# A minibinder against a DUF1415 protein

Our target is a DUF1415 domain-containing protein from Thiofilum.

Target sequence: MSEQENEHAAVLQATRCWVEQWVVKENLCPFAGKPVRENRVLYQVSHAQRPKQLLSDLTQALEHLAHTPVQELETTLLIHPNVLQDFGVYNAFLDQVDDLLLELDLEGEIQVASFHPHYQFADTDYDDVENFTNRSPYPMLHLIREASIEQAIDYHPNIDAIPIRNIEHVRNLGIEHMRTLLAQCKRD

Starting binder: MRLNKKEFLEYLYSLYEKYYNLAESKKLKKRIYYQYMKEKLFAHTHGDFGRAIKRFLRFIKKNM

Predicted complex (target, then binder):
Amino acid sequence: MSEQENEHAAVLQATRCWVEQWVVKENLCPFAGKPVRENRVLYQVSHAQRPKQLLSDLTQALEHLAHTPVQELETTLLIHPNVLQDFGVYNAFLDQVDDLLLELDLEGEIQVASFHPHYQFADTDYDDVENFTNRSPYPMLHLIREASIEQAIDYHPNIDAIPIRNIEHVRNLGIEHMRTLLAQCKRD
Amino acid sequence: MRLNKKEFLEYLYSLYEKYYNLAESKKLKKRIYYQYMKEKLFAHTHGDFGRAIKRFLRFIKKNM
Repeated sequence: MSEQENEHAAVLQATRCWVEQWVVKENLCPFAGKPVRENRVLYQVSHAQRPKQLLSDLTQALEHLAHTPVQELETTLLIHPNVLQDFGVYNAFLDQVDDLLLELDLEGEIQVASFHPHYQFADTDYDDVENFTNRSPYPMLHLIREASIEQAIDYHPNIDAIPIRNIEHVRNLGIEHMRTLLAQCKRD
Repeated sequence: MRLNKKEFLEYLYSLYEKYYNLAESKKLKKRIYYQYMKEKLFAHTHGDFGRAIKRFLRFIKKNM
């Protein structure tokens, strides 16, 4: 196998591991379990090395999601291991993502969530445990249908408690557990 | 502007309450409620608090 094919497969494997063993297993995202079980999550690797190339790949991924029935494709993870490795630069880039959604007339239809290996919420220390809810093995953009979010709001009577429960849960697991999980997902 | 979690929750709620009360129809009130809930949940679980505020304000500008 070529070097690029090996890297592509490793990125996909690490990301699937993280979604299944962290996000779904620890119930961090109430939207994730069923689409993962029903194989309606697209894991797509972008080989972009510059932000403009990533925006082009994102455009194609957004149009694909928008034109595919939810019964076939609920959500997309666009994984970009070769661009925006600095979290500050990644976070600033999200404004361009929002501009793209407006240009494509997808605001109100699709939101784009952020995951990054160095994710840091405002007014936290880097090692604060709550940052780990959003620390993925690679930088990525999570393309979410707004209708799926609305359905979750209607379906979960105590949805406001989820962020609080998530923080309490990750504190109980401990930071070393989360570091070990990420390292294990990236091995092999 | 980067908001912490407490600042975000307080500010988003204040915007929600203001525009919910200003809305003249039950349909618009319901849309504002859903937008508030979407941005609150999305930002807490998947995104940046500042982006959620910007999206909420754009929704308000477009619909009011």

Every structure and outcome here comes from computational prediction rather than measurement, so real binding may differ.

## Helix 3

We begin with R55Y and R58N in the binder's third helix. R55 only grazes the target, while R58 rests against target L102 and forms a salt bridge with E107. This form of the binder is predicted to grip less tightly, so the starting design remains the current lead. Y55 hydrogen-bonds to target D98, and binder K54 gains a salt bridge there. But N58 trades its salt bridge for a hydrogen bond and leaves target L102, and binder F42 loses target I144. Those losses may outweigh the gains.

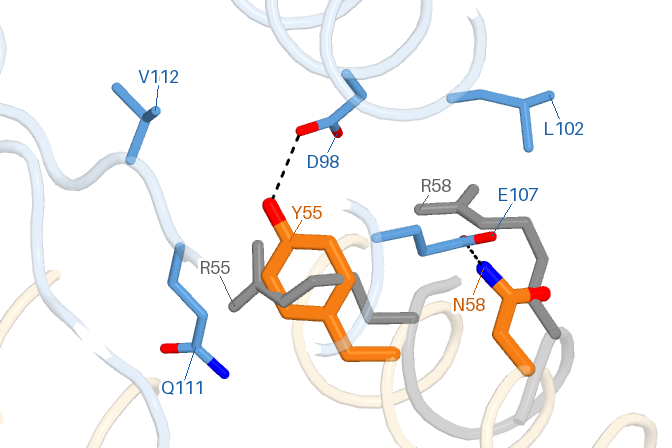
R55Y and R58N, with old side chains in gray, new ones in orange, and target residues including D98, L102 and E107 in blue. Here and below, any dashes link polar atoms that lie close in one sampled model; the discussion ignores those that don't recur across predictions.

In the same helix, consider D48L, F49R, K54W and R55E. F49 has no stable partner, while D48 brushes target N91 and Y119, K54 brushes D95, and R55 brushes D98, E107 and Q111. The prediction is that this mutant may well bind far less tightly than the current lead. It cannot be placed reliably, so we have no new contacts to inspect. Replacing two positive charges near acidic target residues, one with a negative charge, is a plausible cause.

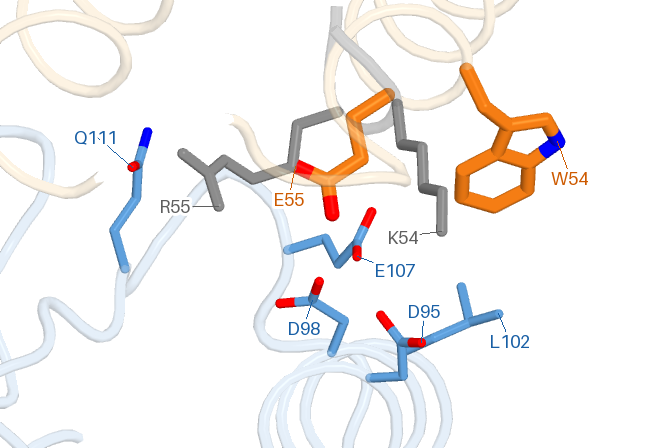
R55E and K54W beside target D95, D98, E107 and Q111.

## Helix 2 and its neighbours

Now take Y13K and L41M. Y13, in helix 1, makes no lasting contact, and L41, in helix 2, lies against target F31 and I159. Predicted binding improves, and both mutations pass into the current lead. M41 keeps those partners and adds target P30, I149, A152 and I153, while binder M37 and K40 also settle against target I159. Flexible methionine may fit this hydrophobic patch well. K13 stays off the interface, though we cannot exclude a contribution from it.

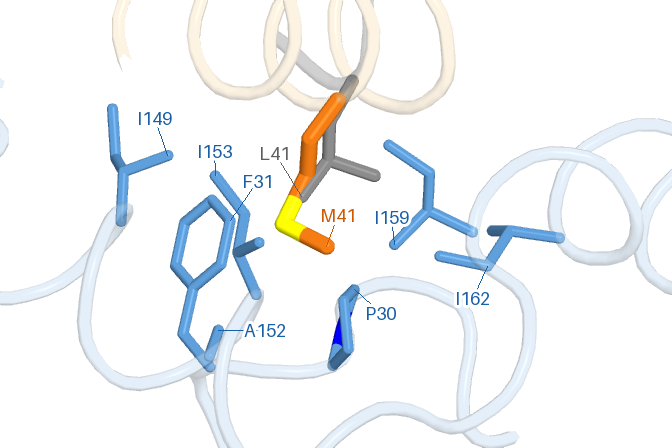
L41M among target P30, F31, I149, I153 and I159.

Y34F and K40Q both fall in helix 2. Y34 hydrogen-bonds to target D154, and K40 lies along target I159 and pairs with the charge of D160. The computed verdict is a severely impaired binder, with no dependable placement on the target. Losing the hydroxyl, the positive charge or both could explain it, and this mutant cannot tell us which.

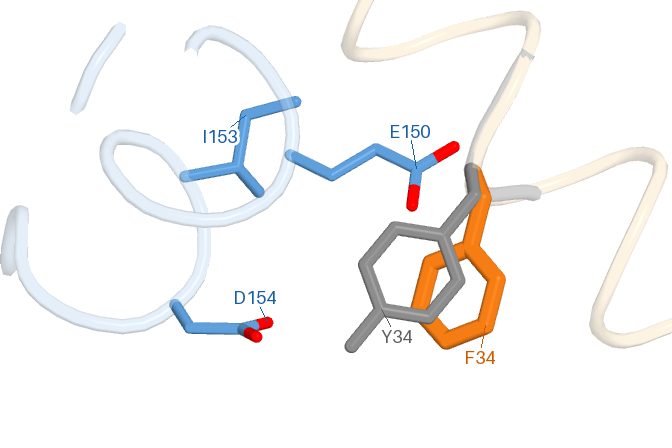
Y34F laid onto the earlier design's pose, near target E150, I153 and D154.

Suppose K40Q comes with R55Y instead. K40 has that salt bridge to target D160, and in this lead R55 hydrogen-bonds to target Q111. The pair is predicted to underperform the current lead by a wide margin, again without a trustworthy pose. The shared mutation casts suspicion on K40Q, although R55Y has also appeared in another weaker mutant.

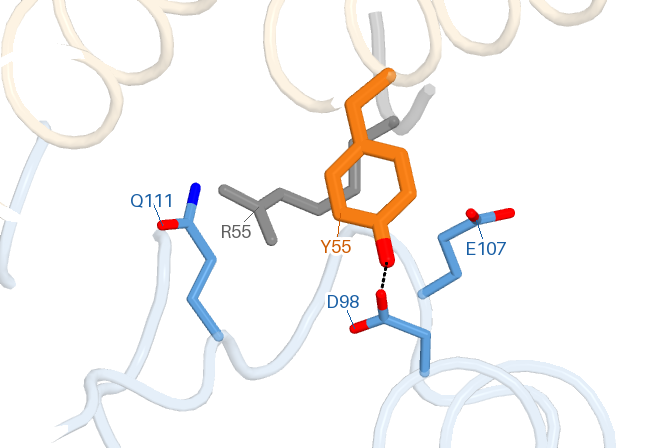
R55Y with target D98, E107 and Q111.

The next mutant combines R2V, M37L, K54E and R58Q. R2, near the binder's N-terminus, touches target Q120 and A122, and M37, in helix 2, sits on target I153 and I159. K54 skims target D95, and R58 holds target L102 and E107. This form is expected to grip much less tightly. The binder adopts a different pose, with L37 against target D160 and the other new residues disengaged. Losing R58's salt bridge may contribute, but the rearrangement obscures individual effects.

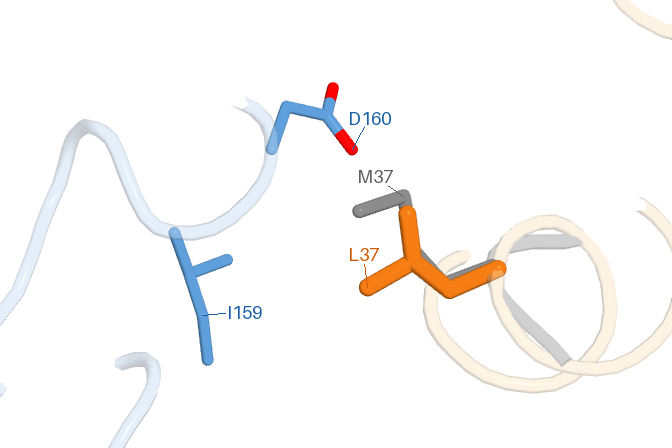
M37L near target I159 and D160, with the old binder laid onto the new pose.

## The loop and the start of helix 3

We turn to H44L and R51K. H44, in the loop after helix 2, hydrogen-bonds to target D160 and touches P163. R51, in helix 3, meets target L94, D98 and the backbone of V112. By prediction, this mutant may well bind more tightly, and it becomes the current lead. The pose shifts: L44 stays on target P163, K51 forms salt bridges with both D95 and D98, and binder Y33 and Y34 meet target I153. Either the charge pairing or the added packing could be responsible.

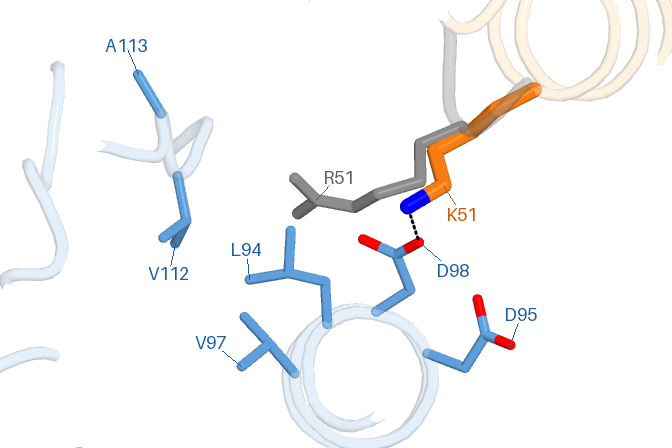
R51K beside target L94, D95, D98 and V112.

On that lead come Y34K, L44N, H46S and K62R. Y34 lies across target E150, I153 and D154, and L44 against P163. In helix 3, H46 hydrogen-bonds to target S114, Y119 and N134, while K62 hardly reaches D105. Predicted binding is greatly weakened, and no reliable complex emerges. Removing aromatic packing and a hydrogen-bond network together may be too much for this pose.

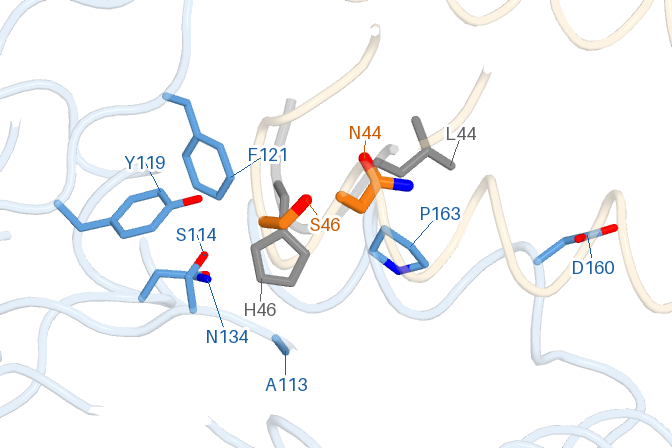
H46S and L44N with target S114, Y119, N134 and P163.

Now M41L, L44H and K51R restore starting residues, and G47E adds a side chain early in helix 3. Beforehand, M41 touches target I159 and D160, L44 touches P163, K51 pairs with D95 and D98, and G47 grazes F121. This set is predicted to outperform the current lead by a large margin, and we carry all four forward.

The pose shifts again. L41 rests on target I159, and H44 now lies against target Y119 and F121, with a backbone hydrogen bond to A122. E47 and R51 both hydrogen-bond to target N91, and R51 pairs with D95. Glutamate may favor a placement that suits the restored residues, which would explain why replacing them looked useful earlier, but no mutant isolates G47E.

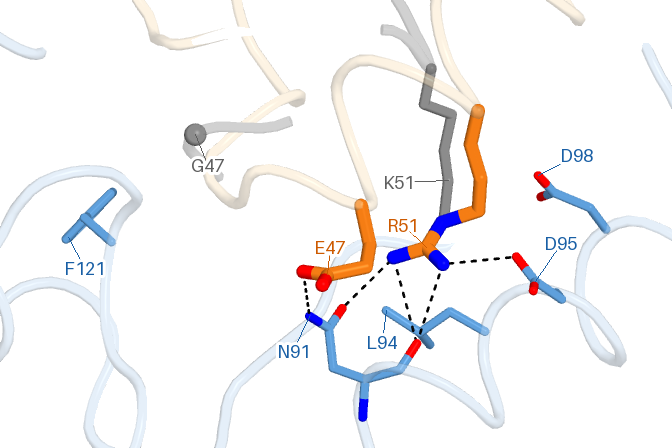
K51R and G47E near target N91, L94, D95 and F121.

## Across helices 2 and 3

Consider K38R, K40P, F42G and R55Y. K38 forms salt bridges with target E146 and E150, K40 with D160, and R55 with D98. F42, in helix 2, nestles among target F31, Q111, A113, I144 and I149. This form is modelled as gripping far less tightly. In a shifted pose, R38 keeps target E146, P40 and G42 scarcely make contact, and Y55 touches target D98 without charge pairing. Glycine probably leaves the phenylalanine's pocket empty, and both glycine and proline tend to destabilize helices.

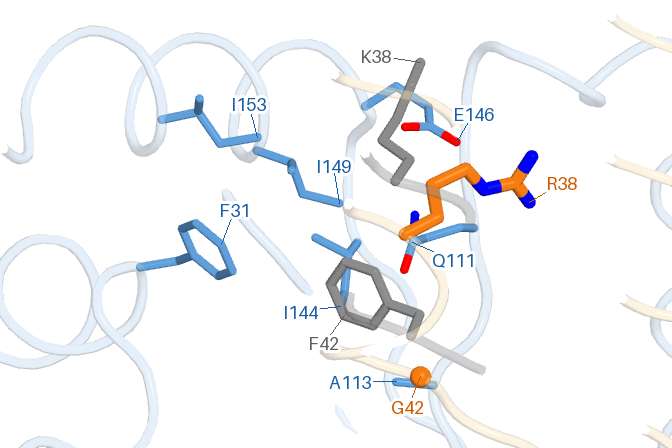
K38R and F42G with target F31, Q111, I144, E146 and I149.

Y34F returns, this time with F49H. Y34 covers target E150 and I153 and hydrogen-bonds to D154, while F49 now touches target A122. The prediction is that this mutant may well bind about as tightly as the current lead, which stays. F34 lies against target E146, I149, E150 and I153, and H49 only skims A122. Ring packing may compensate for the lost hydroxyl. That also points toward K40Q as the trouble in the earlier pairing, though the lead was different then.

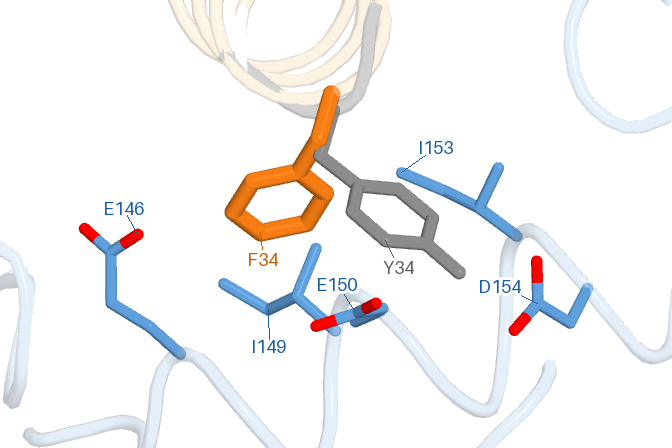
Y34F among target E146, I149, E150, I153 and D154.

Next are H44R, T45R, D48N and R58L. In the loop, H44 engages target Y119, F121 and A122, and T45 engages F87 and N91. D48 makes only glancing contacts, and R58 still holds target L102 and E107. Computed binding is sharply weakened. R44 moves to target P163, R45 takes over Y119 and F121, N48 brushes D95, and L58 has no stable partner. The long arginines probably disturb the loop's fit, while leucine cannot replace the salt bridge.

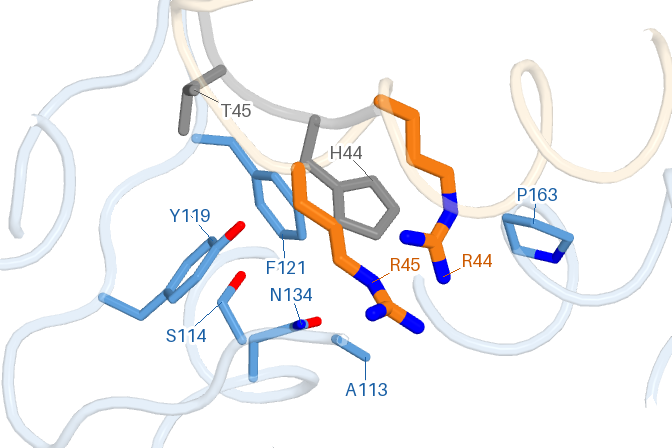
T45R and H44R near target Y119, F121 and P163, with the old binder laid onto the new pose.

What about K30V with D48E? K30, in helix 2, forms a salt bridge with target D154, and D48 lightly touches target N91, L94 and Y119. The predicted verdict is an impaired binder. E48 gains hydrogen bonds to target S114 and Y119, but V30 loses contact. The new bonds may not repay the lost salt bridge, and valine is also less suited to a helix.

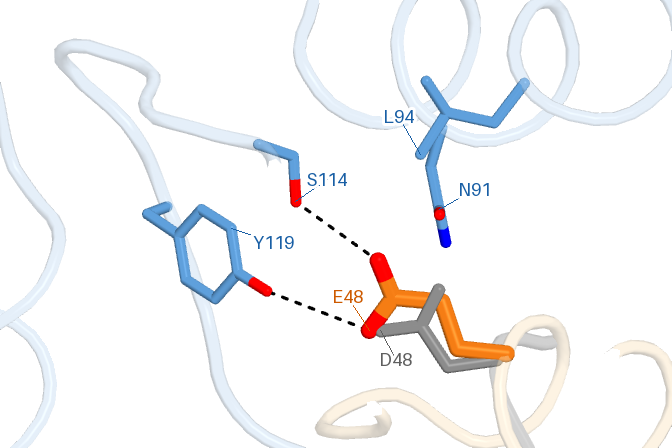
D48E beside target N91, L94, S114 and Y119.

Take L41F and E47R, where L41 touches target I159 and E47 hydrogen-bonds to target N91. This pair is expected to roughly match the current lead, and is not carried forward. F41 reaches target P30, I159 and P163. R47 stays against target N91 and pairs with D95, while binder K30 loses its bridge to target D154. Gains and losses may cancel, and position 47 apparently need not be negative.

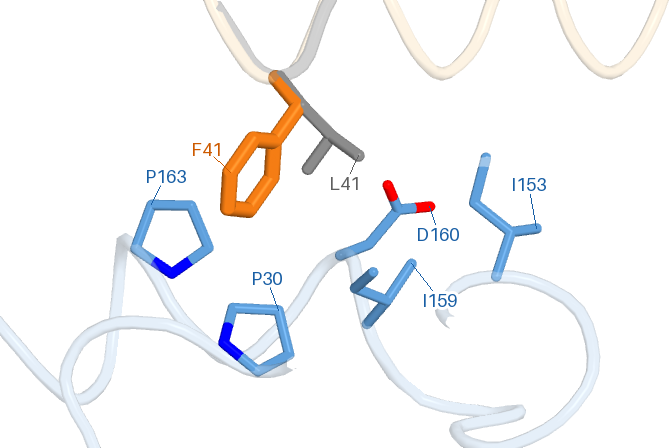
L41F with target P30, I159 and P163.

Now we have M37I and H46S. M37 sits on target I153, and H46 touches target A122 and hydrogen-bonds to D123. This form is predicted to grip about as tightly, leaving the current lead in place. I37 keeps target I153, and S46 only grazes A122. New packing of binder K40 and L41 against target D160 and P163 may offset that loss. In this pose, at least, H46 seems replaceable.

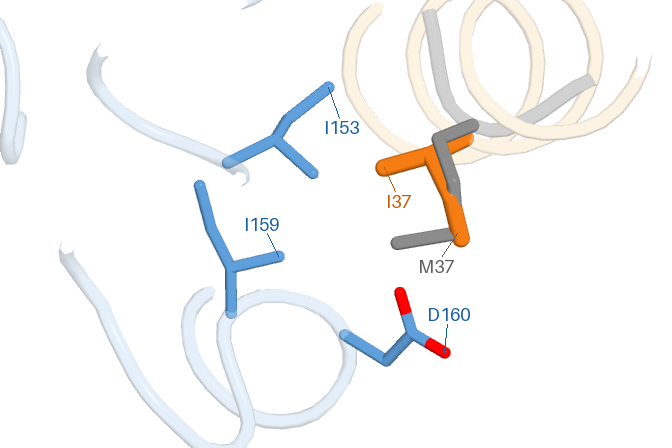
M37I near target I153, I159 and D160.

## The whole interface

The best design overall is the lead produced by M41L, L44H, G47E and K51R. After those reversions, it differs from the start only by Y13K and G47E, yet it is predicted to bind far better, with a confidently modelled interface.

Final binder: MRLNKKEFLEYLKSLYEKYYNLAESKKLKKRIYYQYMKEKLFAHTHEDFGRAIKRFLRFIKKNM

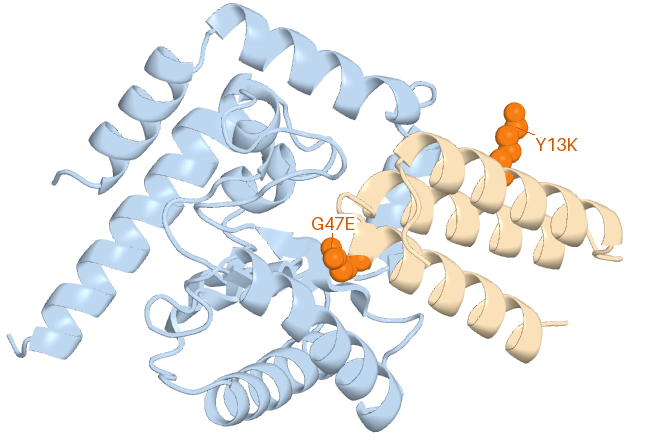
The final complex, with the target in pale blue, the binder in pale orange, and the side chains changed by Y13K and G47E as orange spheres.

So what does this target want? The predictions favor a hydrophobic face on binder helix 2, with F42 in the pocket around target F31, I144 and I149. Beside it, they accept leucine, methionine or phenylalanine at binder position 41, methionine or isoleucine at 37, and, in the final pose, tyrosine or phenylalanine at 34.

Around that face, they favor long, positive side chains opposite the target's acids: binder K30 with target D154, K38 with E146 and E150, K40 with D160, R51 with D95, R55 with D98, and R58 with E107. In the binder's loop, they favor H44 against target Y119 and F121, and T45 against target F87 and N91. At binder position 47, either glutamate or arginine can reach target N91.

The predictions argue against glycine or proline in binder helix 2, paired arginines in the loop, and removing the positive charge at 30, 40, 55 or 58. Every mutant that replaces binder D48 also fares worse. Since all these mutations come in combinations, each preference remains an inference, and it may change when the binder shifts on the target.